The target was the intracellular proteinase inhibitor BsuPI domain-containing protein from Streptomyces.

Target sequence: MRSVKESYRPDEKPKFELVVKNSGGSACKVNFGATAAMFVITDDKGEEHVWNSGDCVRGTGAVLFEVPGSGETKRTVEWDRRRSAPQCATPSGPTAAVPGTYRVEVKVAGVTDRTEFTLEKA

Starting nanobody (VHH) sequence: EVQLVESGGGLVQPGGSLRLSCAASDYTFSKYDFGWYRQAPGKGREFVAAIEVDGSTDYADSVKGRFTISRDNSKNTVYLQMNSLRAEDTAVYYCAAARAESLGYDYWGQGTQVTVSS

The predicted pose of the binder on its target:
Amino acid sequence: MRSVKESYRPDEKPKFELVVKNSGGSACKVNFGATAAMFVITDDKGEEHVWNSGDCVRGTGAVLFEVPGSGETKRTVEWDRRRSAPQCATPSGPTAAVPGTYRVEVKVAGVTDRTEFTLEKA
Amino acid sequence: EVQLVESGGGLVQPGGSLRLSCAASDYTFSKYDFGWYRQAPGKGREFVAAIEVDGSTDYADSVKGRFTISRDNSKNTVYLQMNSLRAEDTAVYYCAAARAESLGYDYWGQGTQVTVSS
């Protein structure tokens, strides 16, 4: 997984590209459904949680992507720069994430990956 | 930017039916997945139903067989048909919208109250 840009202007939403590679000889399917894939955004040290995909799930169904044998598939996702809280609650304090350096982590199909990005100040 | 306005809430007896509507702005309706959520007093907001751009649907176990989500792209409106209502269904119902590539919901409505009482 990589951030499409290293830094984002205040009017831009961060975008992350996930590349799933299959070294096996036959095609496989990977579940990106809200209950099978987890995304977490924290500060750059992983200490303060900013956003978590489990806080407000978009449903319970599987979202299957086929990965060709000896090939890859790509998926781009976008974050709206807003903090989250469990059970779709409104976070205490400002909803918008402040300028700074952040880490995004994904766990899917038992594999964990992460990258960093920066939100620029105005 | 999408604006969402829920309507159709009200007071209904147990076993009754209600149909909620979520009207969206004209510009981008066909690009969005939609969901219905509800929040009872003193509880967190819980998932009720979702409908994707392609028309695929998903339901919480507690409402399967009783609630039906649908969308009408020509009217920029999402519906929730609620049948066989129970006291436990009493809540504020929220509509939410997200593009398929968005990690979470981009927009939320203000909510409509549904009360199921004898």
């Amino acid at each position: 997984m990589r951030s499409v840009k290293e830094s984002y202007r205040p009017d831009e939403k961060p975008k992350f590209e996930l590349v799933v590679k299959n070294s096996g000889g036959s095609a496989c399917k990977v579940n990106f459904g809200a209950t099978a894939a987890m995304f977490v955004i924290t500060d750059d040290k992983g200490e303060e949680h900013v956003w978590n995909s489990g806080d407000c799930v978009r449903g319970t169904g599987a979202v299957l992507f086929e990965v060709p044998g000896s090939g890859e598939t790509k998926r781009t996702v976008e974050w709206d720069r807003r903090r989250s809280a469990p059970q779709c609650a409104t976070p205490s304090g400002p909803t918008a994430a402040v300028p700074g350096t952040y880490r995004v982590e994904v766990k899917v199909a038992g594999v964990t990956d992460r990258t960093e990005f920066t939100l620029e100040k105005a | 930017e999408v604006q969402l306005v829920e309507s159709g809430g009200g007071l209904v007896q147990p076993g009754g039916s209600l149909r909620l509507s979520c009207a969206a702005s004209d510009y981008t309706f066909s690009k969005y997945d939609f969901g219905w959520y509800r929040q009872a007093p003193g509880k967190g907001r819980e998932f009720v139903a979702a409908i994707e751009v392609d028309g695929s649907t998903d339901y919480a176990d507690s409402v399967k067989g009783r609630f039906t989500i649908s969308r009408d792209n020509s009217k920029n409106t999402v519906y929730l048909q609620m049948n066989s209502l129970r006291a436990e269904d009493t809540a504020v119902y929220y509509c939410a919208a997200a593009r398929a590539e968005s990690l979470g919901y981009d927009y939320w409505g203000q909510g409509t109250q549904v009360t199921v009482s004898s």

All structures and binding outcomes described here were computed, and none was tested by experiment.

## Mutant 1: Leu103Phe and Asp106Thr

The starting nanobody served as the first baseline and received Leu103Phe and Asp106Thr in CDR3. Leu103 had nestled among target Phe16, Phe39, Trp51, Val77 and Glu78, pairing its backbone with that of Glu78. Asp106 had lain near the like-charged target Asp80, with a backbone hydrogen bond to Arg82.

The mutant was a far poorer predicted binder and was discarded. It could not be placed reliably on the target. A phenyl ring may have fitted the hydrophobic patch less well than leucine, but the two substitutions were not separated.

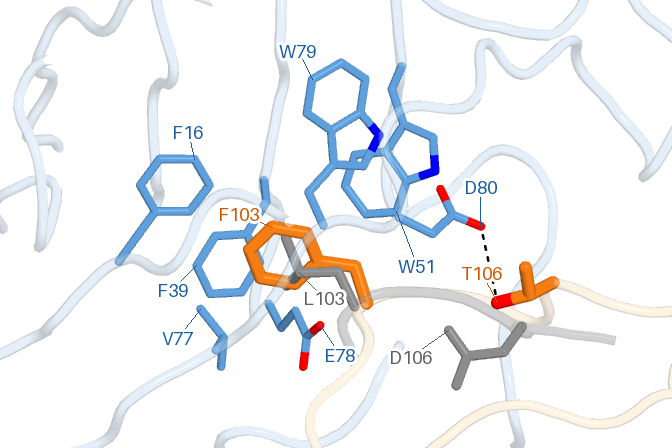
Leu103Phe and Asp106Thr beside target Phe16, Phe39, Trp51 and Asp80, with old side chains gray, new ones orange and target residues blue. Throughout, dashed lines are the polar contacts of just the one model drawn; the discussion ignores those that don't recur across predictions.

## Mutant 2: Asp33Val and Asp58Glu

Asp33Val replaced a CDR1 carboxylate that had formed a salt bridge with target Arg58. Asp58Glu lengthened a CDR2 side chain that had hydrogen-bonded to target Thr60 and to the backbone of Thr60 and Gly61.

The pair underperformed in silico, and the baseline stood. No dependable binding geometry emerged. Valine cannot pair with a charge, and glutamate may have overreached the target loop, so either could have been responsible.

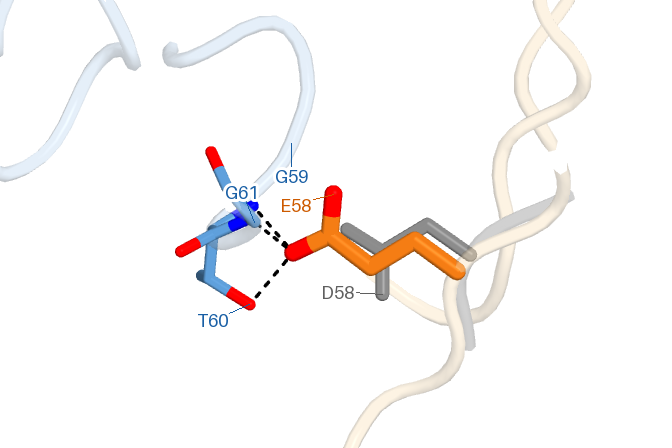
Binder Asp58Glu beside target Gly59, Thr60 and Gly61.

## Mutant 3: positions 33, 58, 98 and 99

Asp33Ser and Asp58Pro altered the same two binder aspartates, alongside Ala98Asn and Arg99Tyr in CDR3. Ala98 had only grazed target Arg58, whereas Arg99 had bonded to it through the backbone and formed a salt bridge with target Glu78.

The predicted loss was large, and nothing was kept. The complex was too uncertain to interpret, although removing several polar interactions at once was a plausible cause.

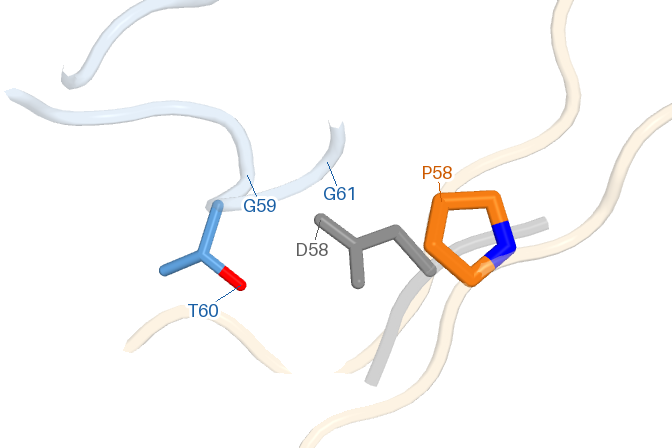
Binder Asp58Pro at the target loop of Gly59, Thr60 and Gly61.

## Mutant 4: Ala98Gly and Gly104Ser

In CDR3, Ala98Gly removed a methyl group at the fringe of target Arg58. Gly104Ser added a side chain where the binder had made only glancing contact with target Trp51 and Arg58.

This mutant outperformed the baseline in silico and replaced it. Ser104 hydrogen-bonded to target Asp80, and framework Phe47 settled against target Arg58, while Gly98 remained peripheral. Binder Arg99 lost its salt bridge but also its proximity to the like-charged target Lys13, and Leu103 lost contact with target Phe16. Giving a target carboxylate a hydroxyl partner probably helped, though neither substitution was tested alone.

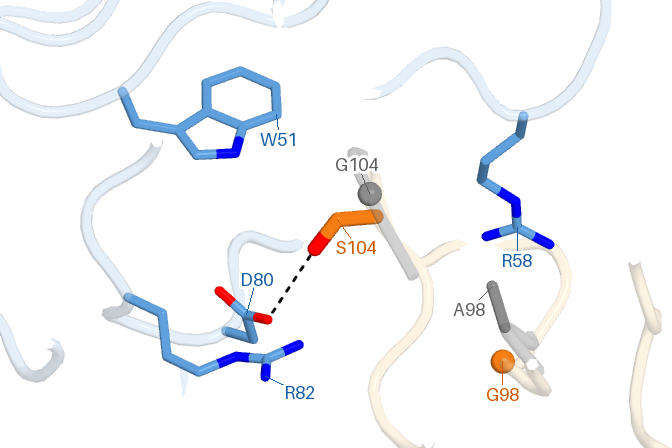
Gly104Ser and Ala98Gly with target Trp51, Arg58, Asp80 and Arg82.

## Mutant 5: Asp106Ser

Asp106Ser neutralized a CDR3 residue with mixed surroundings. In the new baseline, Asp106 had formed a salt bridge with target Lys13 while lying close to the acidic Glu78 and Asp80.

The substitution was computed to be favorable and was carried forward. Ser106 rested against target Asp80 and hydrogen-bonded to it, while its backbone bonded to target Arg82. Exchanging charge repulsion for a hydrogen bond was apparently worth more than the salt bridge given up.

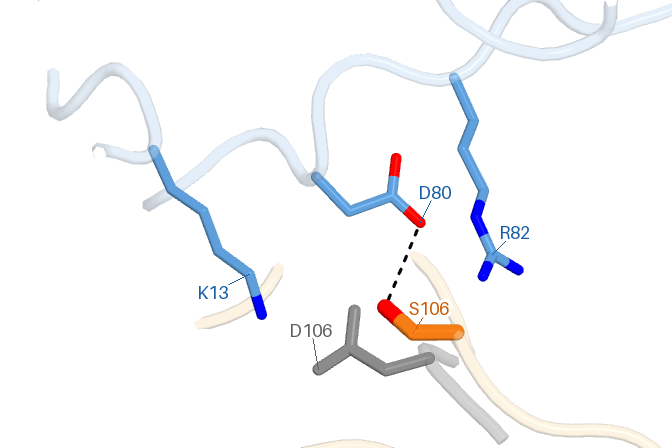
Asp106Ser among target Lys13, Asp80 and Arg82.

## Mutant 6: Val53Thr and Gly98Ala

Val53Thr changed a CDR2 residue that had no lasting contact with the target. Gly98Ala restored the methyl group at a position that had just brushed target Arg58.

The mutant was predicted to bind worse and was set aside. Thr53 stayed out of the interface and Ala98 at its edge, while binder Ser104 gained contact with target Trp51. These contacts did not explain the loss.

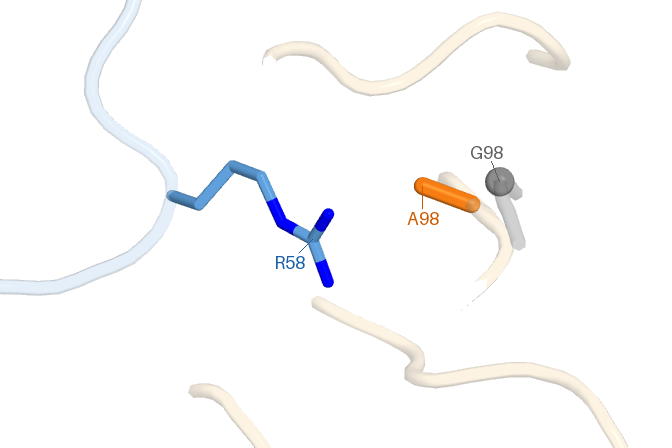
Gly98Ala next to target Arg58.

## Mutant 7: positions 58, 99, 100 and 103

Asp58Thr, Arg99Asp, Ala100Glu and Leu103Trp came together. Binder Asp58 had held target Thr60 and Gly61, Arg99 and Ala100 had bordered target Arg58, and Leu103 had occupied the hydrophobic patch.

The combination underperformed severely in silico, leaving the baseline in place. Its position on the target was unresolved. Tryptophan may have been too bulky, the new CDR3 carboxylates may have been repelled by target Glu78, or threonine may have failed to hold the loop.

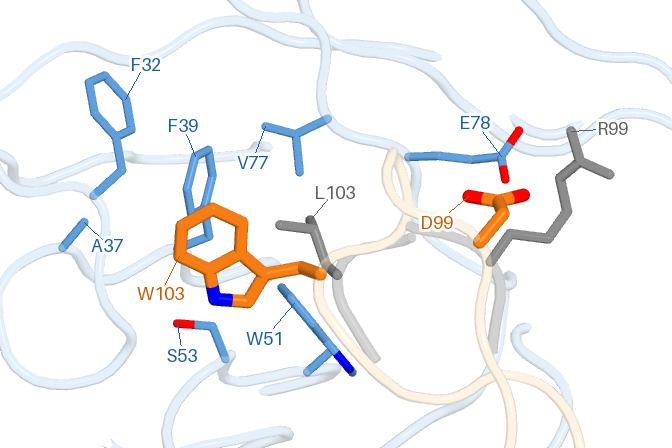
Leu103Trp and Arg99Asp with target residues including Phe39, Trp51, Val77 and Glu78.

## Mutant 8: Val53Thr and Tyr105Ser

Val53Thr, again outside the interface, was paired with Tyr105Ser, which removed a CDR3 ring that had leaned on target Arg58.

The result was a predicted loss, and the baseline was retained. Ser105 made only faint contact with target Arg58 and Asp80, although the binder's Gly98 backbone now bonded to Arg58 and Ser104 met target Trp51. Losing the ring without a firm replacement contact at 105 may have mattered, but Val53Thr could equally have been the cause.

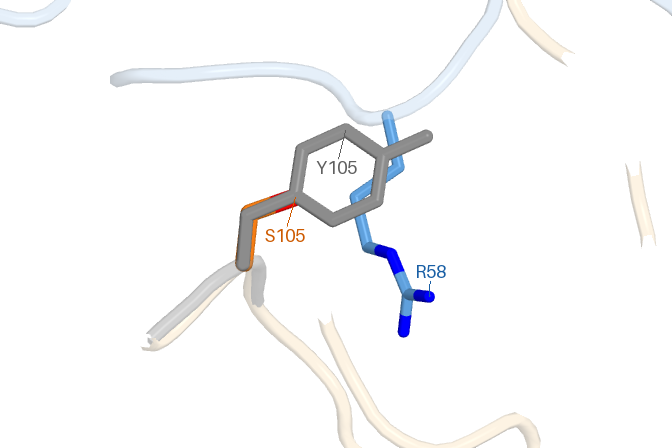
Tyr105Ser next to target Arg58.

## Mutant 9: positions 31, 52, 100 and 105

Tyr105Ser returned with Lys31Asp, Glu52Lys and Ala100Pro. Lys31 in CDR1 and Glu52 in CDR2 had lacked stable target contacts. Ala100 had skimmed target Arg58, against which Tyr105 had lain.

This was a better predicted binder, and it became the baseline. Ser105 now hydrogen-bonded to target Arg58, as did the Gly98 backbone. Leu103 regained target Phe16, and Ser104 fitted against target Trp51. Lys52 only brushed target Val63, Pro100 stayed marginal, and Asp31 found no partner. Proline may have stiffened CDR3 in a shape that suited these bonds, but no single substitution could be credited.

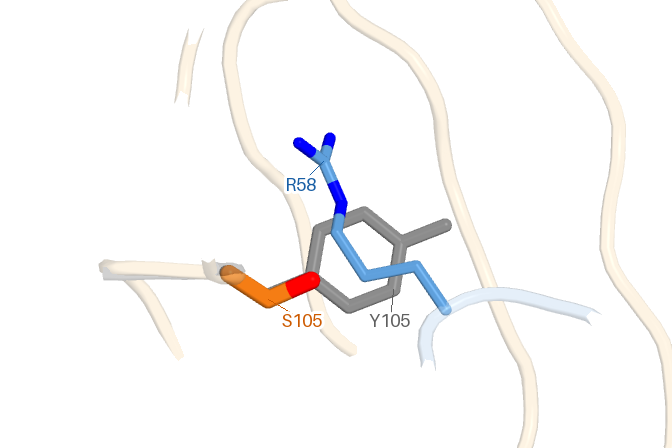
Tyr105Ser in this mutant, shown with target Arg58.

## Mutant 10: positions 98, 100, 103 and 105

Gly98Ser, Pro100Ala, Leu103Phe and Ser105Ile all fell in CDR3. The Gly98 backbone and Ser105 had hydrogen-bonded to target Arg58, with Pro100 nearby, and Leu103 had filled the hydrophobic patch.

The set was computed to be highly unfavorable and was dropped. Ser98 touched target Arg58 without bonding to it, and Ile105 bonded instead to target Arg82 through its backbone. Phe103 kept most of leucine's contacts, but Ser106 lost its hydrogen bond to target Asp80. The weakened polar network was a likely contributor, and phenylalanine's share remained unclear.

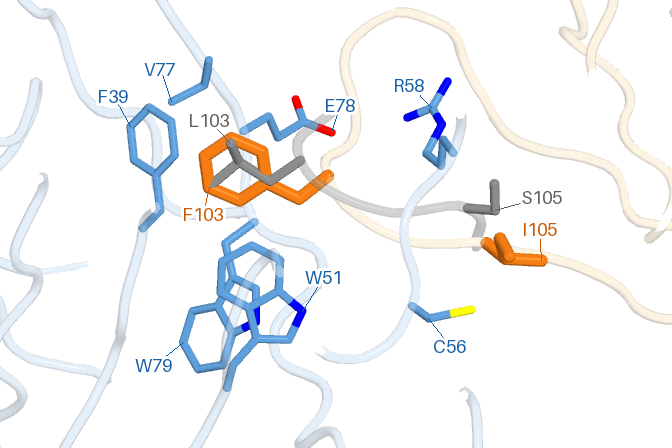
Leu103Phe and Ser105Ile with target residues including Phe39, Trp51, Arg58 and Val77.

## Mutant 11: Asp58Tyr

Asp58Tyr was made alone. The binder's aspartate had fitted against target Gly59 and Thr60, hydrogen-bonding to the threonine and to the backbone of Thr60 and Gly61.

A large predicted loss followed, so aspartate stayed. Tyr58 lay against target Gly61 with none of those bonds. Framework Tyr37 gained packing, but CDR3 lost contacts, including the bond from Ser105 to target Arg58. A glycine-rich loop leaves its backbone amides accessible, and a compact carboxylate probably matched them far better than a phenol could.

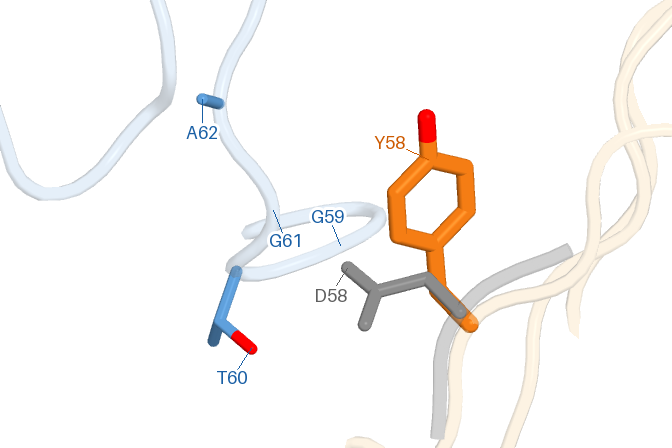
Binder Asp58Tyr beside target Gly59, Thr60, Gly61 and Ala62.

## Mutant 12: Ser104Tyr and Ser105Asn

Ser104Tyr and Ser105Asn enlarged adjacent CDR3 residues. Ser104 had touched target Trp51 and bonded to Asp80, while Ser105 had bonded to target Arg58.

The mutant was predicted to bind much worse and was not adopted. Tyr104 nevertheless made extensive contacts, including hydrogen bonds to target Lys13 and Glu78, and Asn105 still bonded to Arg58. Elsewhere, binder Asp58 lost its bond to the target Thr60 side chain, Ser106 its bond to Asp80, and Leu103 its contact with Phe16. Accommodating the larger residues seemed to disturb interactions worth more than those added.

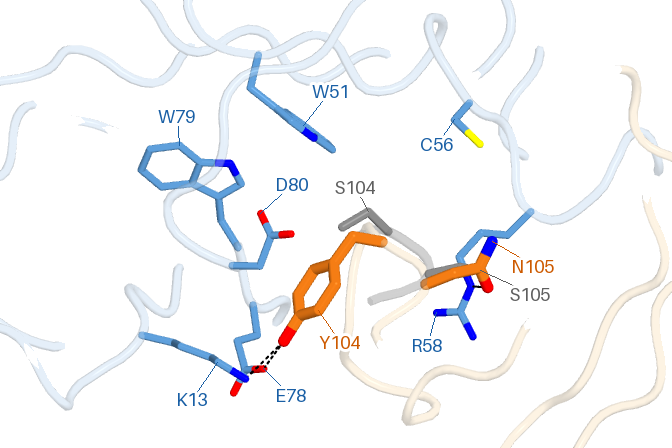
Ser104Tyr and Ser105Asn amid target Lys13, Trp51, Arg58, Glu78 and Asp80.

## Mutant 13: positions 58, 98, 101 and 102

Asp58Ser, at the binder's contact with target Thr60 and Gly61, accompanied Gly98Glu, Glu101Lys and Ser102Asn. The backbones of Gly98 and Ser102 had bonded to target Arg58. Glu101 had paired backbone to backbone with target Glu78 despite their like charges.

The mutant fell far short of the baseline in silico and was rejected. No trustworthy complex was obtained. Lysine might have complemented Glu78, but any benefit was presumably outweighed by losing the CDR2 carboxylate or crowding target Arg58.

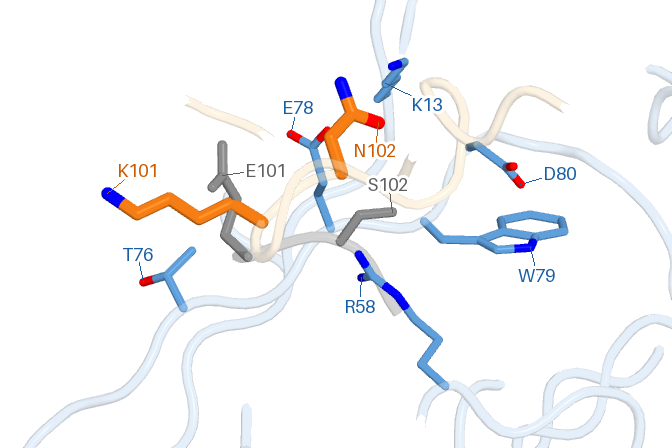
Glu101Lys and Ser102Asn, laid onto the baseline's pose, with target Lys13, Arg58, Thr76 and Glu78.

## Mutant 14: positions 58, 102, 104 and 106

Asp58Thr and Ser102Asn were combined with Ser104Thr and Ser106Asp. The first two positions had engaged the target loop from Arg58 to Gly61, and Ser104 and Ser106 had both hydrogen-bonded to target Asp80.

A much poorer predicted binder resulted, and the baseline held. Its contacts could not be assigned with confidence. Aspartate at 106 probably revived the repulsion relieved in mutant 5, though the other substitutions may also have contributed.

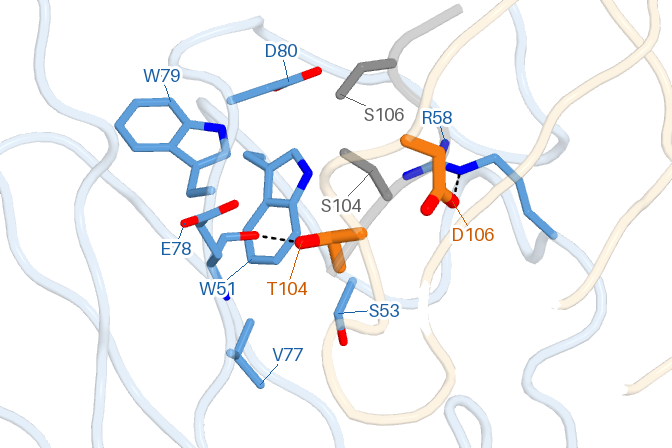
Ser104Thr and Ser106Asp near target Trp51, Arg58, Glu78 and Asp80.

## Mutant 15: Asp33Tyr

Asp33Tyr, a single substitution in CDR1, replaced the salt-bridge partner of target Arg58.

It was computed to be unfavorable and was not kept. Tyr33 lay along the arginine and hydrogen-bonded to its backbone, but binder Gly98 and Ser105 lost their bonds to that residue, and Leu103 parted from target Phe16. Besides offsetting the arginine's charge, aspartate may have held it in position for CDR3.

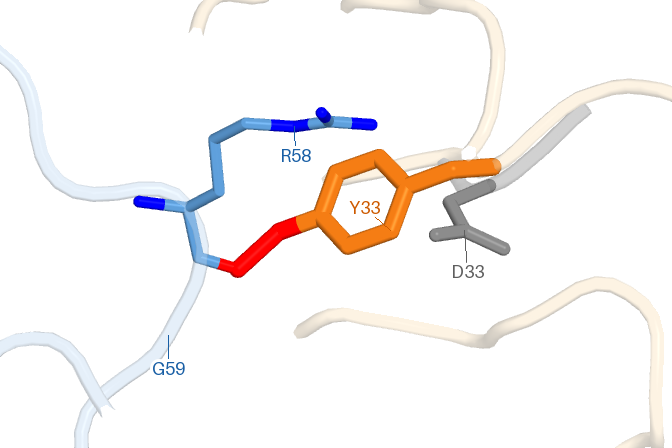
Asp33Tyr beside target Arg58 and Gly59.

## Mutant 16: positions 58, 104, 105 and 106

Asp58Asn neutralized the binder carboxylate facing target Thr60 and Gly61. Ser104Pro, Ser105Asp and Ser106Ala replaced the serines that had bonded to target Asp80 and Arg58.

Predicted binding was far worse, and the baseline was unchanged. The mutant had no well-defined placement on the target. Proline and alanine lack a hydroxyl to offer Asp80, which plausibly accounted for part of the loss.

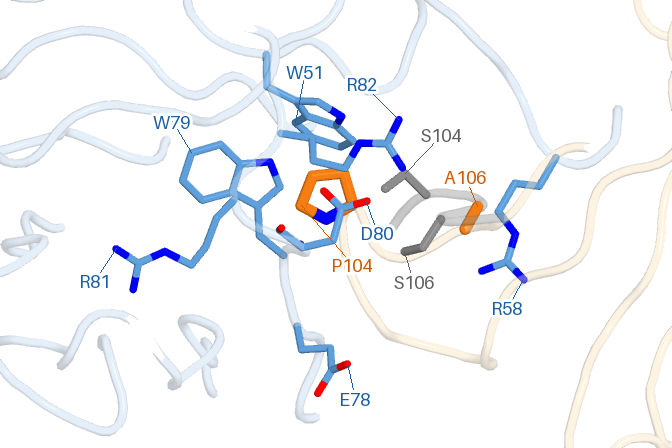
Ser104Pro and Ser106Ala, laid onto the baseline's pose, with target Trp51, Arg58, Asp80 and Arg82.

## What the predictions favored

Mutant 9 was the best design overall and a far better predicted binder than the starting nanobody, with a confidently modelled interface. It carried Lys31Asp, Glu52Lys, Ala98Gly, Ala100Pro, Gly104Ser, Tyr105Ser and Asp106Ser.

Final sequence: EVQLVESGGGLVQPGGSLRLSCAASDYTFSDYDFGWYRQAPGKGREFVAAIKVDGSTDYADSVKGRFTISRDNSKNTVYLQMNSLRAEDTAVYYCAAGRPESLSSSYWGQGTQVTVSS

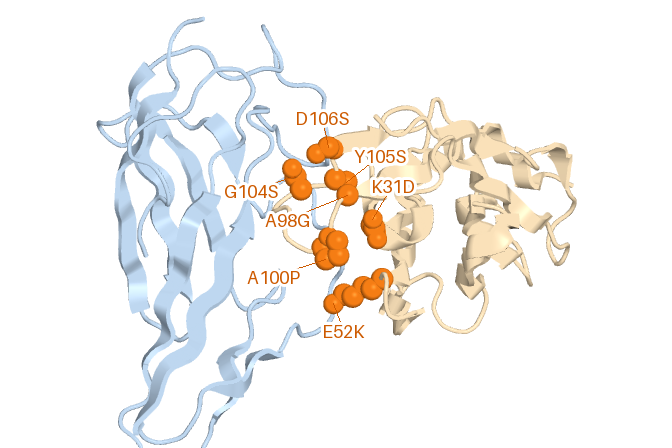
The final complex, with the target pale blue, the binder pale orange and side chains that differ from the start as orange spheres.

The predictions favored aspartate at binder position 33, paired with target Arg58, and at binder position 58, bonded to target Thr60 and Gly61. Tyrosine alone was unfavorable at either site, and every mutant that replaced Asp58 underperformed. Target Arg58 was further held by binder Ser105 and the backbones of Gly98, Arg99 and Ser102. Framework Tyr37, Arg45, Phe47 and Trp108 extended the interface over the target loops around Cys56 and Cys88.

Leucine at binder position 103 suited the patch of target Phe16, Phe39, Trp51 and Val77. Aromatic replacements appeared only in large predicted losses, though always with other substitutions. Facing target Asp80, small neutral hydrogen-bond donors were preferred at binder positions 104 and 106, most clearly serine at 106.

The predictions argued against an acid at binder position 106, against giving up either anchoring aspartate, and against enlarging CDR3 side chains where the added contacts came at the expense of existing hydrogen bonds.